Reading a nanobody interface on tRNA-specific adenosine deaminase

A tryptophan on a helix near the start of the chain is the landmark of this site. It belongs to our target, tRNA-specific adenosine deaminase from Gammaproteobacteria, and the binder facing it is a nanobody of 121 residues. All the structures here are computer models, and every effect on binding is predicted from them rather than measured.

Target sequence: MYEIENVDTIWMRHAIALAAHAEIIGEISVGAVLIQNGKLISYGWNSSIICHDPSAHAEIVALRTGGKVLGNYRLLGTTLYVTLEPCMMCIGAIIHARVYRLVCGAKNSKTEQRSWLKNTLRHPMNNHHVFLTTGVLEKECAYQLNKFFKRQRKT

Starting nanobody: EVQLVESGGGLVQPGGSLRLSCAASGFDFSSYLMSWVRQAPGKGLEWVATISGLLDITDYVDSVKGRFTISRDNAKKSLYLQMNSLRAEDTAVYYCAKLSTPGGKFIAHYRGQGTLVTVSS

The two are predicted to dock like this:
Amino acid sequence: MYEIENVDTIWMRHAIALAAHAEIIGEISVGAVLIQNGKLISYGWNSSIICHDPSAHAEIVALRTGGKVLGNYRLLGTTLYVTLEPCMMCIGAIIHARVYRLVCGAKNSKTEQRSWLKNTLRHPMNNHHVFLTTGVLEKECAYQLNKFFKRQRKT
Amino acid sequence: EVQLVESGGGLVQPGGSLRLSCAASGFDFSSYLMSWVRQAPGKGLEWVATISGLLDITDYVDSVKGRFTISRDNAKKSLYLQMNSLRAEDTAVYYCAKLSTPGGKFIAHYRGQGTLVTVSS
């Protein structure tokens, strides 16, 4: 048995590749993968525009598919990798799904979002604690997202 | 039961090439990260390369970048390592490994006897 460090970067690179698919189809460049004990359970990329679904964020797509694959809305022992720190809706879904660990790439554009993220995940009223890792391939994830928004500003 | 069977090792001159194979069974092969790790004589284990199952995302230890290529065939449940421009320092027993995350750490589970690669003039 041999411990390998930095495999979070491999899974985040997987999420980055999925985010590139979102960009190609005109979506915000966000991707997500859901892992359970090293097994890829599900994945998603931002689909809000193409699905006409305001909740179809990469995280939600990955969690929904994960529920179908595992046969349970509680996704125990899972790690969710996402290229961008999740919004309030996705945090709620992550907590409700009982995700064990959340791994994030890029920060939200506001510094207060990260402080809010940590406080929301650790809120004493929560019935489940989600372990948080941030900054995995942060610059690469941020570049990918900024490229999408820069393109959208050109006319 | 997880089984991993390595093959393709041998004696080769510096600058030569070898292709290692690993036949996997007993688990959902396409869903896991797969790795090659190696152990040189009298030394500890060293990670060589990792590949994901869905999009074949790869990573390599710096000493083999540009010379080694990891690949997989999910339909055949097989993992491969193409080794080019071999050097004496690549001499080792090479093991195929399935990765898992007990306790949030990524652990390589190598179960085969490995395959010996000897690079010598």

Numbering runs sequentially along each chain, without an antibody scheme. That tryptophan is target W11, which shares its helix with V7, I10, H14 and A17. The binder's CDR2 lies against this helix, while CDR1 reaches the neighbouring target stretch from G38 to L40. CDR3 runs along the target's N-terminal tail, M1 to I4, which framework residues also touch. Each variant is made from the best design so far and compared with it.

1. Binder F106, in CDR3, rests against target V7 and W11 and makes a backbone hydrogen bond with target I4. What's the verdict on F106->M? Result: Unfavourable, with weaker predicted binding, so F106 stays. The variant cannot be placed reliably on the target, but a flexible methionine is probably a poor substitute for a flat ring beside W11.

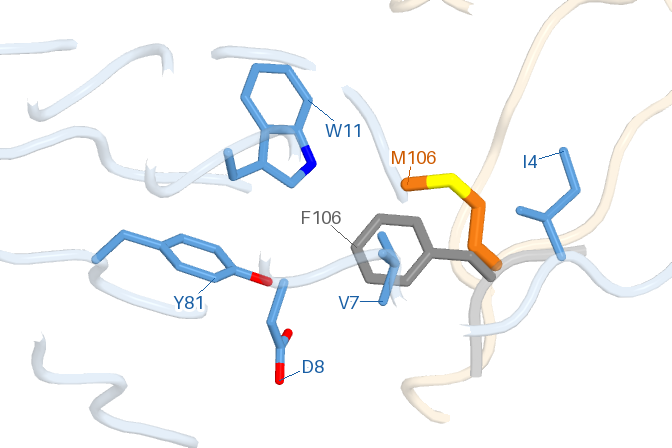
F106->M beside target I4, V7 and W11, with the old side chain in gray, the new one in orange and target residues in blue. Only one of the repeated predictions is pictured each time, with dashes for its possible hydrogen bonds; the text goes by what most predictions agree on, which may be fewer bonds.

2. This variant combines Y32->E in CDR1 with Y110->H in CDR3. Binder Y32 lies against target G38 and K39, and binder Y110 against target M1. We need a binder at least as good as the best design so far; does this one clear that bar? Result: No, it is predicted to fall far short, and both tyrosines stay. No dependable pose emerges. Lost aromatic packing may be responsible, but we cannot separate the two mutations.

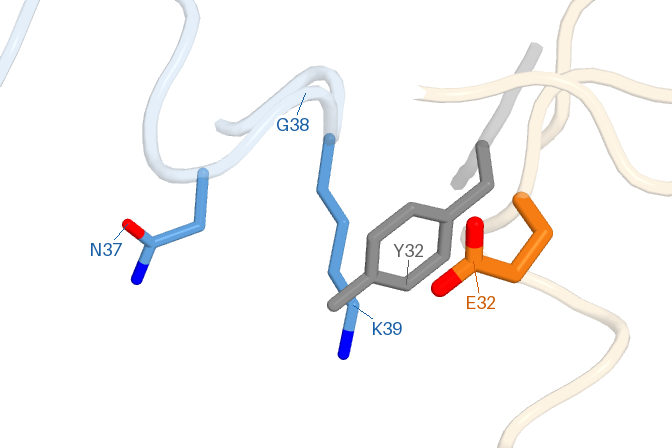
Y32->E with target N37, G38 and K39.

3. In CDR2, binder L55 touches H14 and A17 on the target helix. Is binding lost with L55->F? Result: No, predicted binding improves, and F55 is carried forward. The ring contacts target A17 and L18, while binder V37 loses touch with target Y2. The larger side chain seems to reach a nonpolar patch further along the helix.

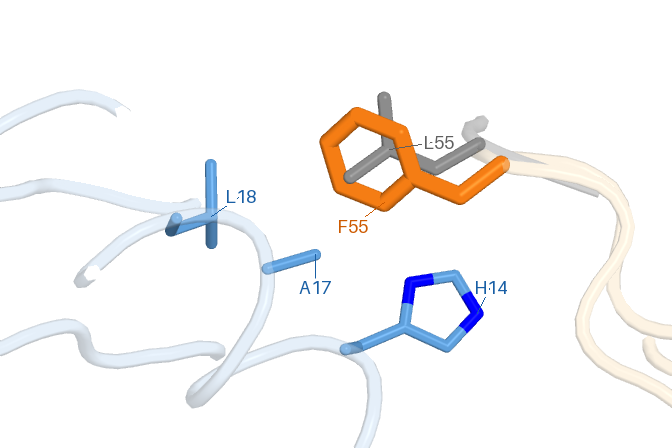
L55->F with target H14, A17 and L18.

4. Binder I57, in CDR2, leans on target R13 and H14, and binder K105, in CDR3, forms a salt bridge with target E3. If I57->T and K105->Y went in together, would the complex be more or less stable? Result: Much less stable, by prediction, and neither is kept. The new contacts are uncertain. Threonine offers less nonpolar surface and tyrosine cannot form the salt bridge, so either or both could be responsible.

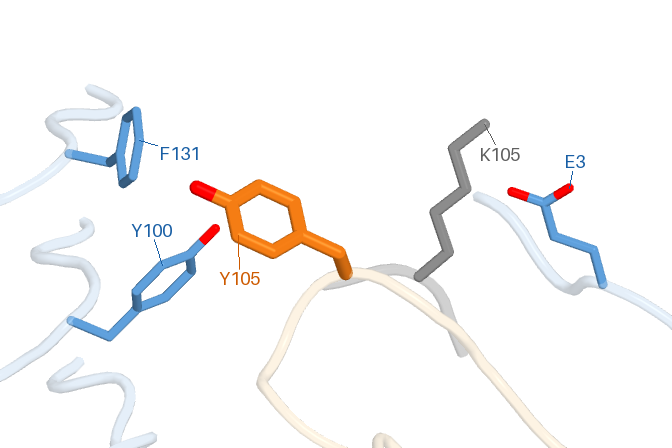
K105->Y, laid onto the earlier design's pose, with target E3, Y100 and F131.

5. Binder S52, in CDR2, only grazes target I10 and H14. How should we judge S52->R? Result: Very unfavourably, with much weaker predicted binding, so serine stays. The model finds no convincing arrangement. A likely explanation is that a long, charged arginine does not fit where serine sits close to the helix.

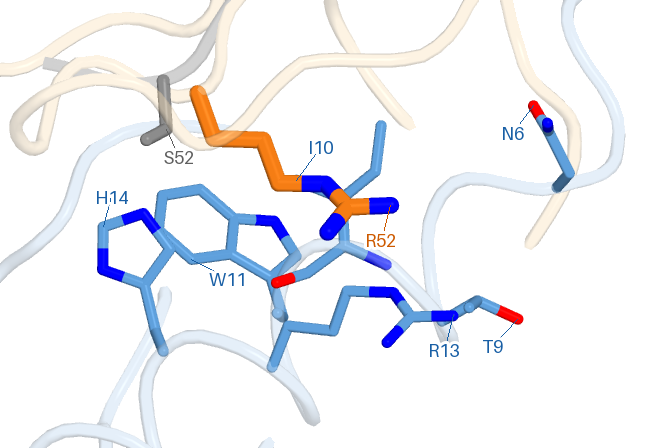
S52->R, laid onto the earlier design's pose, with target I10, R13 and H14.

6. Return to binder F106, with its ring on target V7 and W11 and its backbone bonded to target I4. Does an F106->L variant at least equal the best design so far? Result: No, its predicted binding is far poorer, and it is set aside. There is no trustworthy pose to inspect. Since leucine and methionine are both hydrophobic, we can infer that this position needs something more, probably the breadth of an aromatic ring.

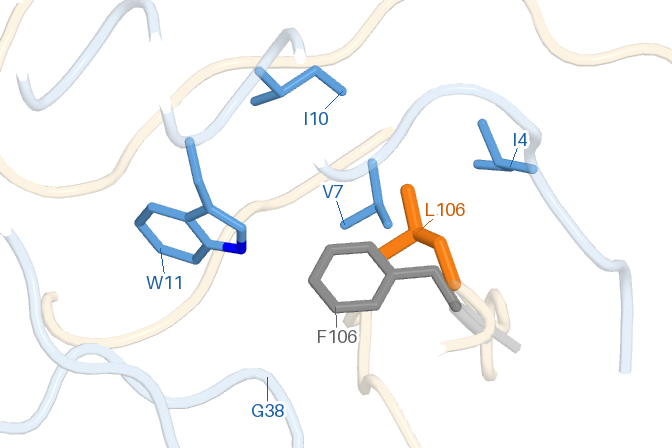
F106->L with target I4, V7, I10 and W11.

7. Binder Y32 covers target G38 and K39. Do we lose binding with Y32->Q alone? Result: Yes, predicted binding declines sharply, and Y32 stays. The geometry is unresolved, but glutamine presumably cannot lie across a glycine and the stem of a lysine as a ring can. This makes position 32 a plausible contributor in variant 2, although the replacement there is different.

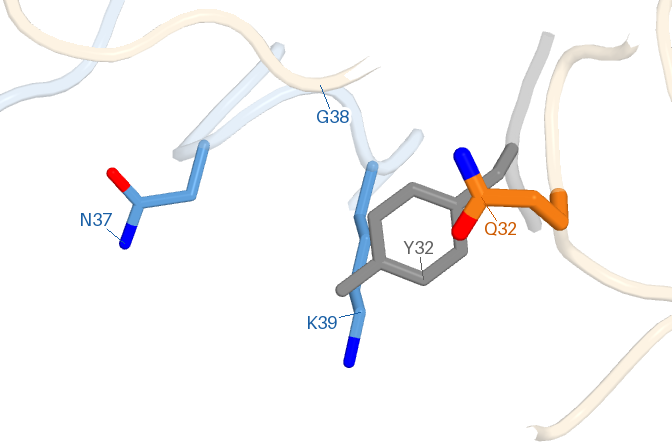
Y32->Q with target N37, G38 and K39.

8. Binder P102, in CDR3, makes only glancing contact with target N37. Would P102->E leave the complex more or less stable? Result: More stable, as computed, so E102 joins F55. The glutamate just brushes target M1. Binder V37 regains target Y2, but binder S100 leaves target N37, and binder T101 loses its hydrogen bond to the backbone of target G38. These contacts do not explain the gain.

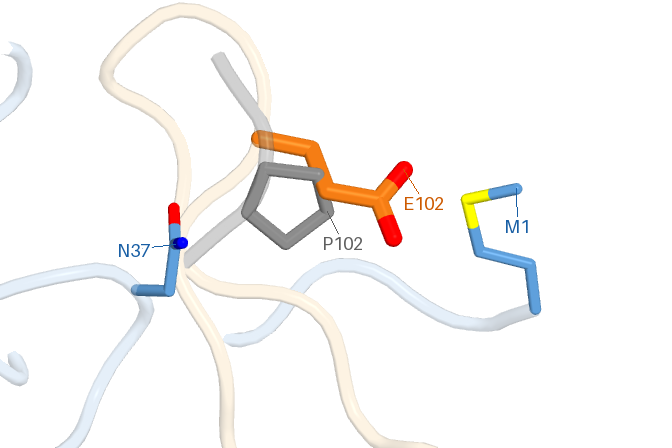
P102->E with target M1 and N37.

9. Binder I107, in CDR3, lies along M1 and E3 of the target's tail. What's the verdict on I107->T? Result: Neutral. Predicted binding is about the same, and I107 stays. Threonine touches target M1, Y2 and E3; binder T101 recovers its bond to target G38, and binder F106 reaches target I35. This position apparently does not need a wholly nonpolar side chain.

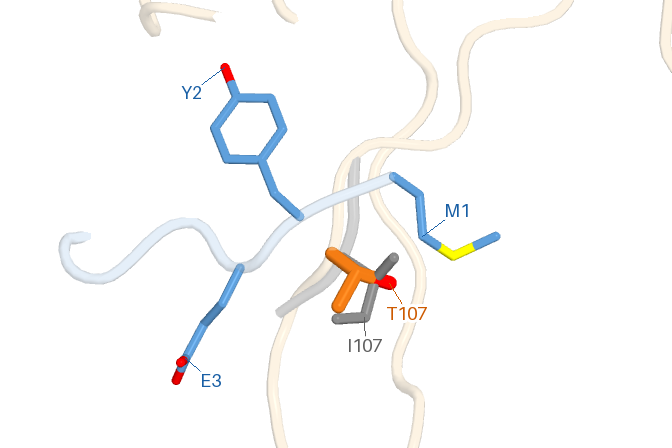
I107->T with target M1, Y2 and E3.

10. At the start of CDR2, binder T50 sits against target I10. Does T50->A meet the standard of the best design so far? Result: No, it is predicted to miss by a wide margin, and T50 stays. Alanine hardly reaches I10, and the backbone of binder W47 loses its hydrogen bond to target Y2, though binder F106 gains contact with target I4. The smaller residue may leave a gap that unsettles its neighbours.

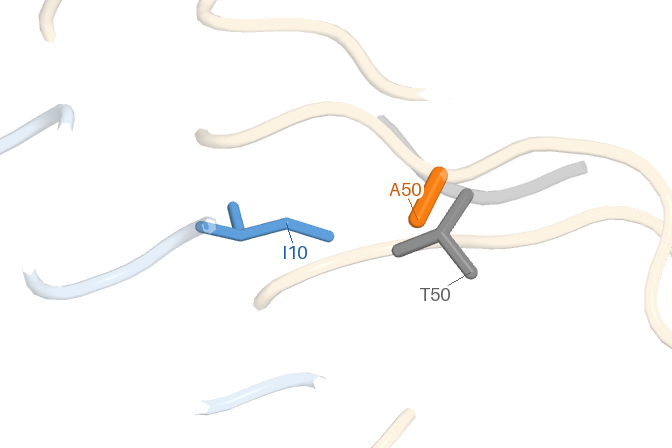
T50->A with target I10.

11. Binder Y110 rests on target M1. Does Y110->R cost us binding? Result: No, predicted binding is preserved, though without a gain Y110 stays. Arginine makes no lasting contact with the target. Binder T101 regains its bond to target G38, while binder V37 loses target Y2. The contact between Y110 and M1 therefore seems to contribute little.

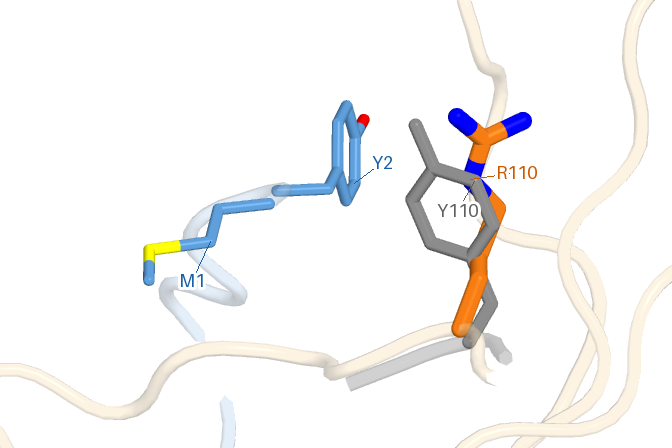
Y110->R with target M1 and Y2.

12. Binder L33, in CDR1, nestles among target V7, I10 and W11. With L33->F in place, is the complex more or less stable? Result: Far less stable in the prediction, so L33 stays. The model cannot settle on a pose. Leucine probably fills this space already, leaving too little room for a rigid ring.

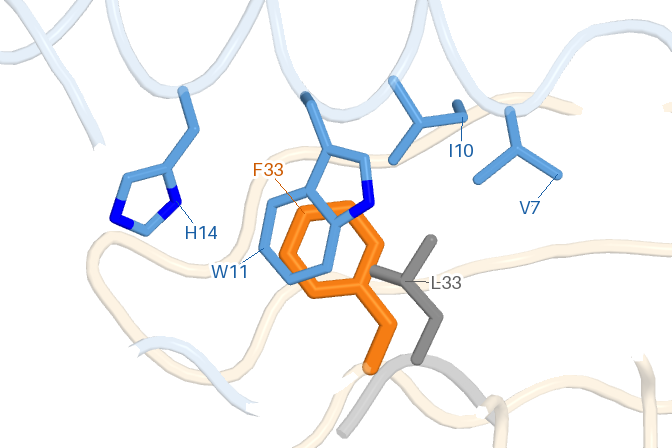
L33->F with target V7, I10, W11 and H14.

13. In the best design so far, binder S52 touches target H14 and hydrogen-bonds to it. What should we make of S52->T? Result: Unfavourable, with weaker predicted binding, and S52 stays. Threonine still touches H14, but the hydrogen bond is gone. Binder Y110 also leaves target M1, while binder T101 bonds to target G38. The added methyl may turn the hydroxyl away, which, like the arginine result, suggests a tight space.

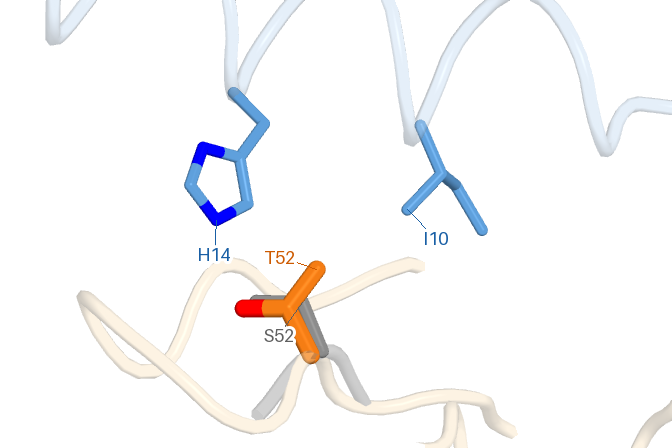
S52->T with target I10 and H14.

14. Binder F106 now contacts target V7, D8 and W11, with its backbone still bonded to target I4. Does F106->Y clear the bar set by the best design so far? Result: Yes, it is predicted to surpass it by a large margin, and Y106 is carried forward. Tyrosine keeps the backbone bond and the packing against V7 and W11, gives up D8, and adds hydrogen bonds to target W11 and Y81. The likely advantage is a ring that preserves the fit while delivering a hydroxyl to polar partners.

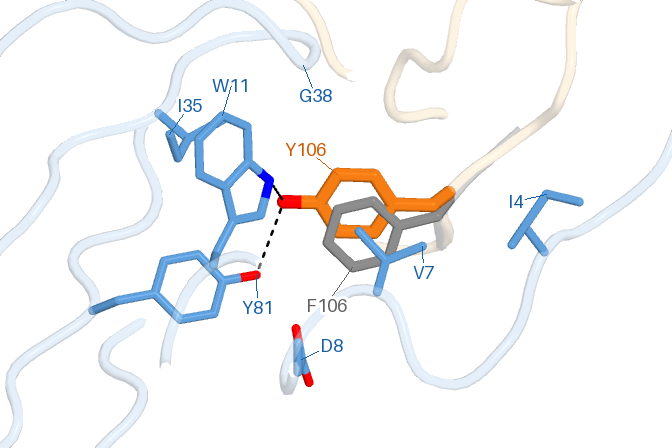
F106->Y with target I4, V7, W11 and Y81.

15. Binder F55 lies on target H14, A17 and L18, and binder H109, in CDR3, touches target M1. Is binding lost when F55->Y and H109->D come together? Result: No, binding is predicted to improve, and both are kept. Y55 holds on to H14 and A17 and hydrogen-bonds to target H21, while D109 has no persistent target contact. Binder I57 also picks up target I10. The new hydrogen bond is a tempting explanation, but neither mutation is tested alone.

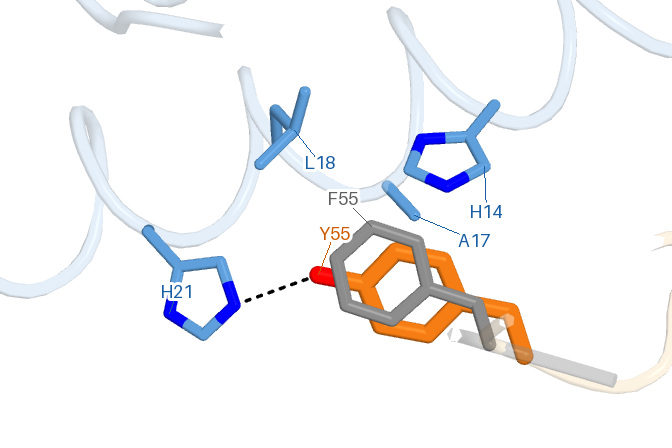
F55->Y with target H14, A17, L18 and H21.

16. At the base of CDR3, binder L99 touches target I4. Would L99->W make the complex more or less stable? Result: Much less stable, according to the model, and L99 stays. Tryptophan reaches target Y2, I4 and V7, but binder W47 loses its backbone hydrogen bond to Y2. Binder I57 and E102 also lose target I10 and M1, respectively. The bulky ring seems to win local contacts by displacing the surrounding interface.

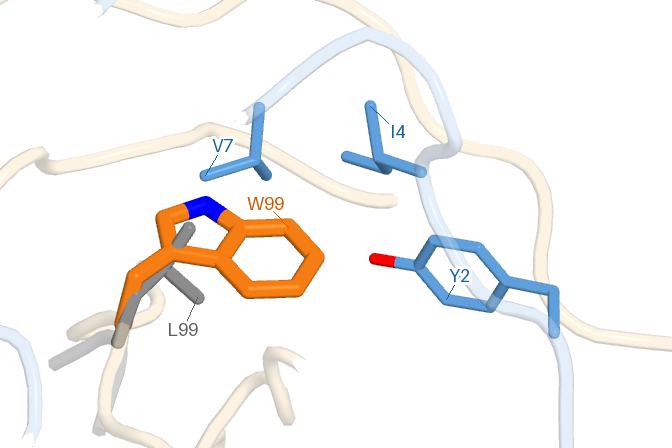
L99->W with target Y2, I4 and V7.

17. Binder I107 now spans target M1, Y2 and E3. What's the verdict on I107->V? Result: Neutral, with predicted binding essentially unchanged, so I107 stays. Valine keeps M1 and Y2 but not E3, and binder T101 loses its hydrogen bond to the backbone of target N37. As with threonine, a shorter side chain appears sufficient.

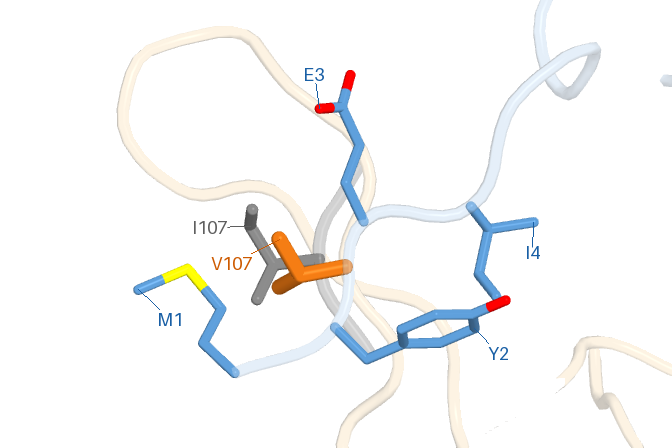
I107->V with target M1, Y2, E3 and I4.

18. The mutation I107->F puts a ring where the binder's isoleucine meets target M1, Y2 and E3. Is this variant at least as good as the best design so far? Result: Yes, it roughly matches it in predicted binding, and I107 stays. Phenylalanine touches the same residues, binder T101 bonds to target G38, and the backbone of binder G104 bonds to target R101. Perhaps the neighbouring backbone bonds hold the tail, leaving this side chain free to vary.

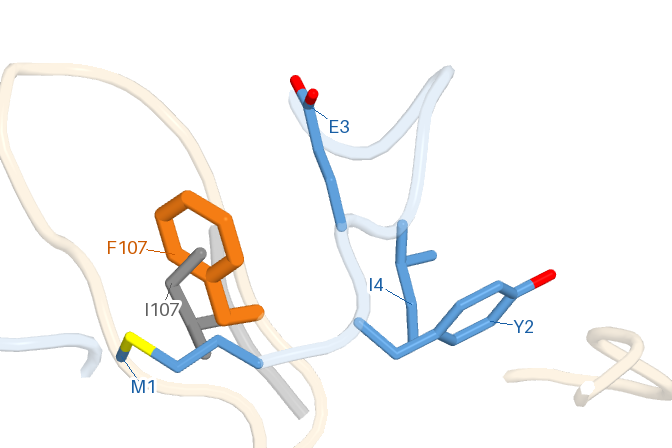
I107->F with target M1, Y2, E3 and I4.

The best design overall carries L55->Y, P102->E, F106->Y and H109->D, and it is predicted to bind far better than the start.

Its sequence: EVQLVESGGGLVQPGGSLRLSCAASGFDFSSYLMSWVRQAPGKGLEWVATISGLYDITDYVDSVKGRFTISRDNAKKSLYLQMNSLRAEDTAVYYCAKLSTEGGKYIADYRGQGTLVTVSS

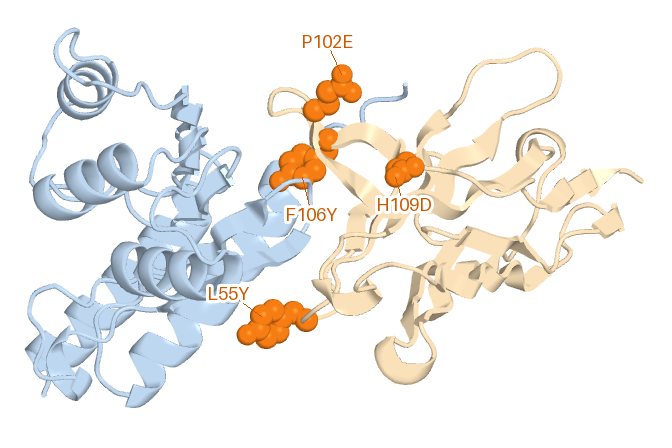
The whole final complex, with the target in pale blue, the binder in pale orange and side chains that differ from the start as orange spheres.

So what does this target want from a binder? Most clearly, the predictions favour tyrosine at binder position 106, where it lies against target V7 and W11 and hydrogen-bonds to W11 and Y81. They also favour an aromatic ring at binder position 55, over target A17, and tyrosine at position 32, across target G38 and K39. Binder E102 helps for reasons that are unclear, while Y55 and D109 are supported only as a pair.

Around these, the modelled interface holds the target's tail through backbone hydrogen bonds from binder W47, Y106 and A108, and pairs binder D28 with target K39. Binder position 107 accepts varied side chains, and position 110 tolerates arginine. Size appears to matter much more at binder L33, T50, S52 and L99, which the predictions favour leaving as they are. They argue against adding bulk at 33, 52 or 99, trimming 50, replacing I57 and K105 together with threonine and tyrosine, or removing the ring at 32 or 106.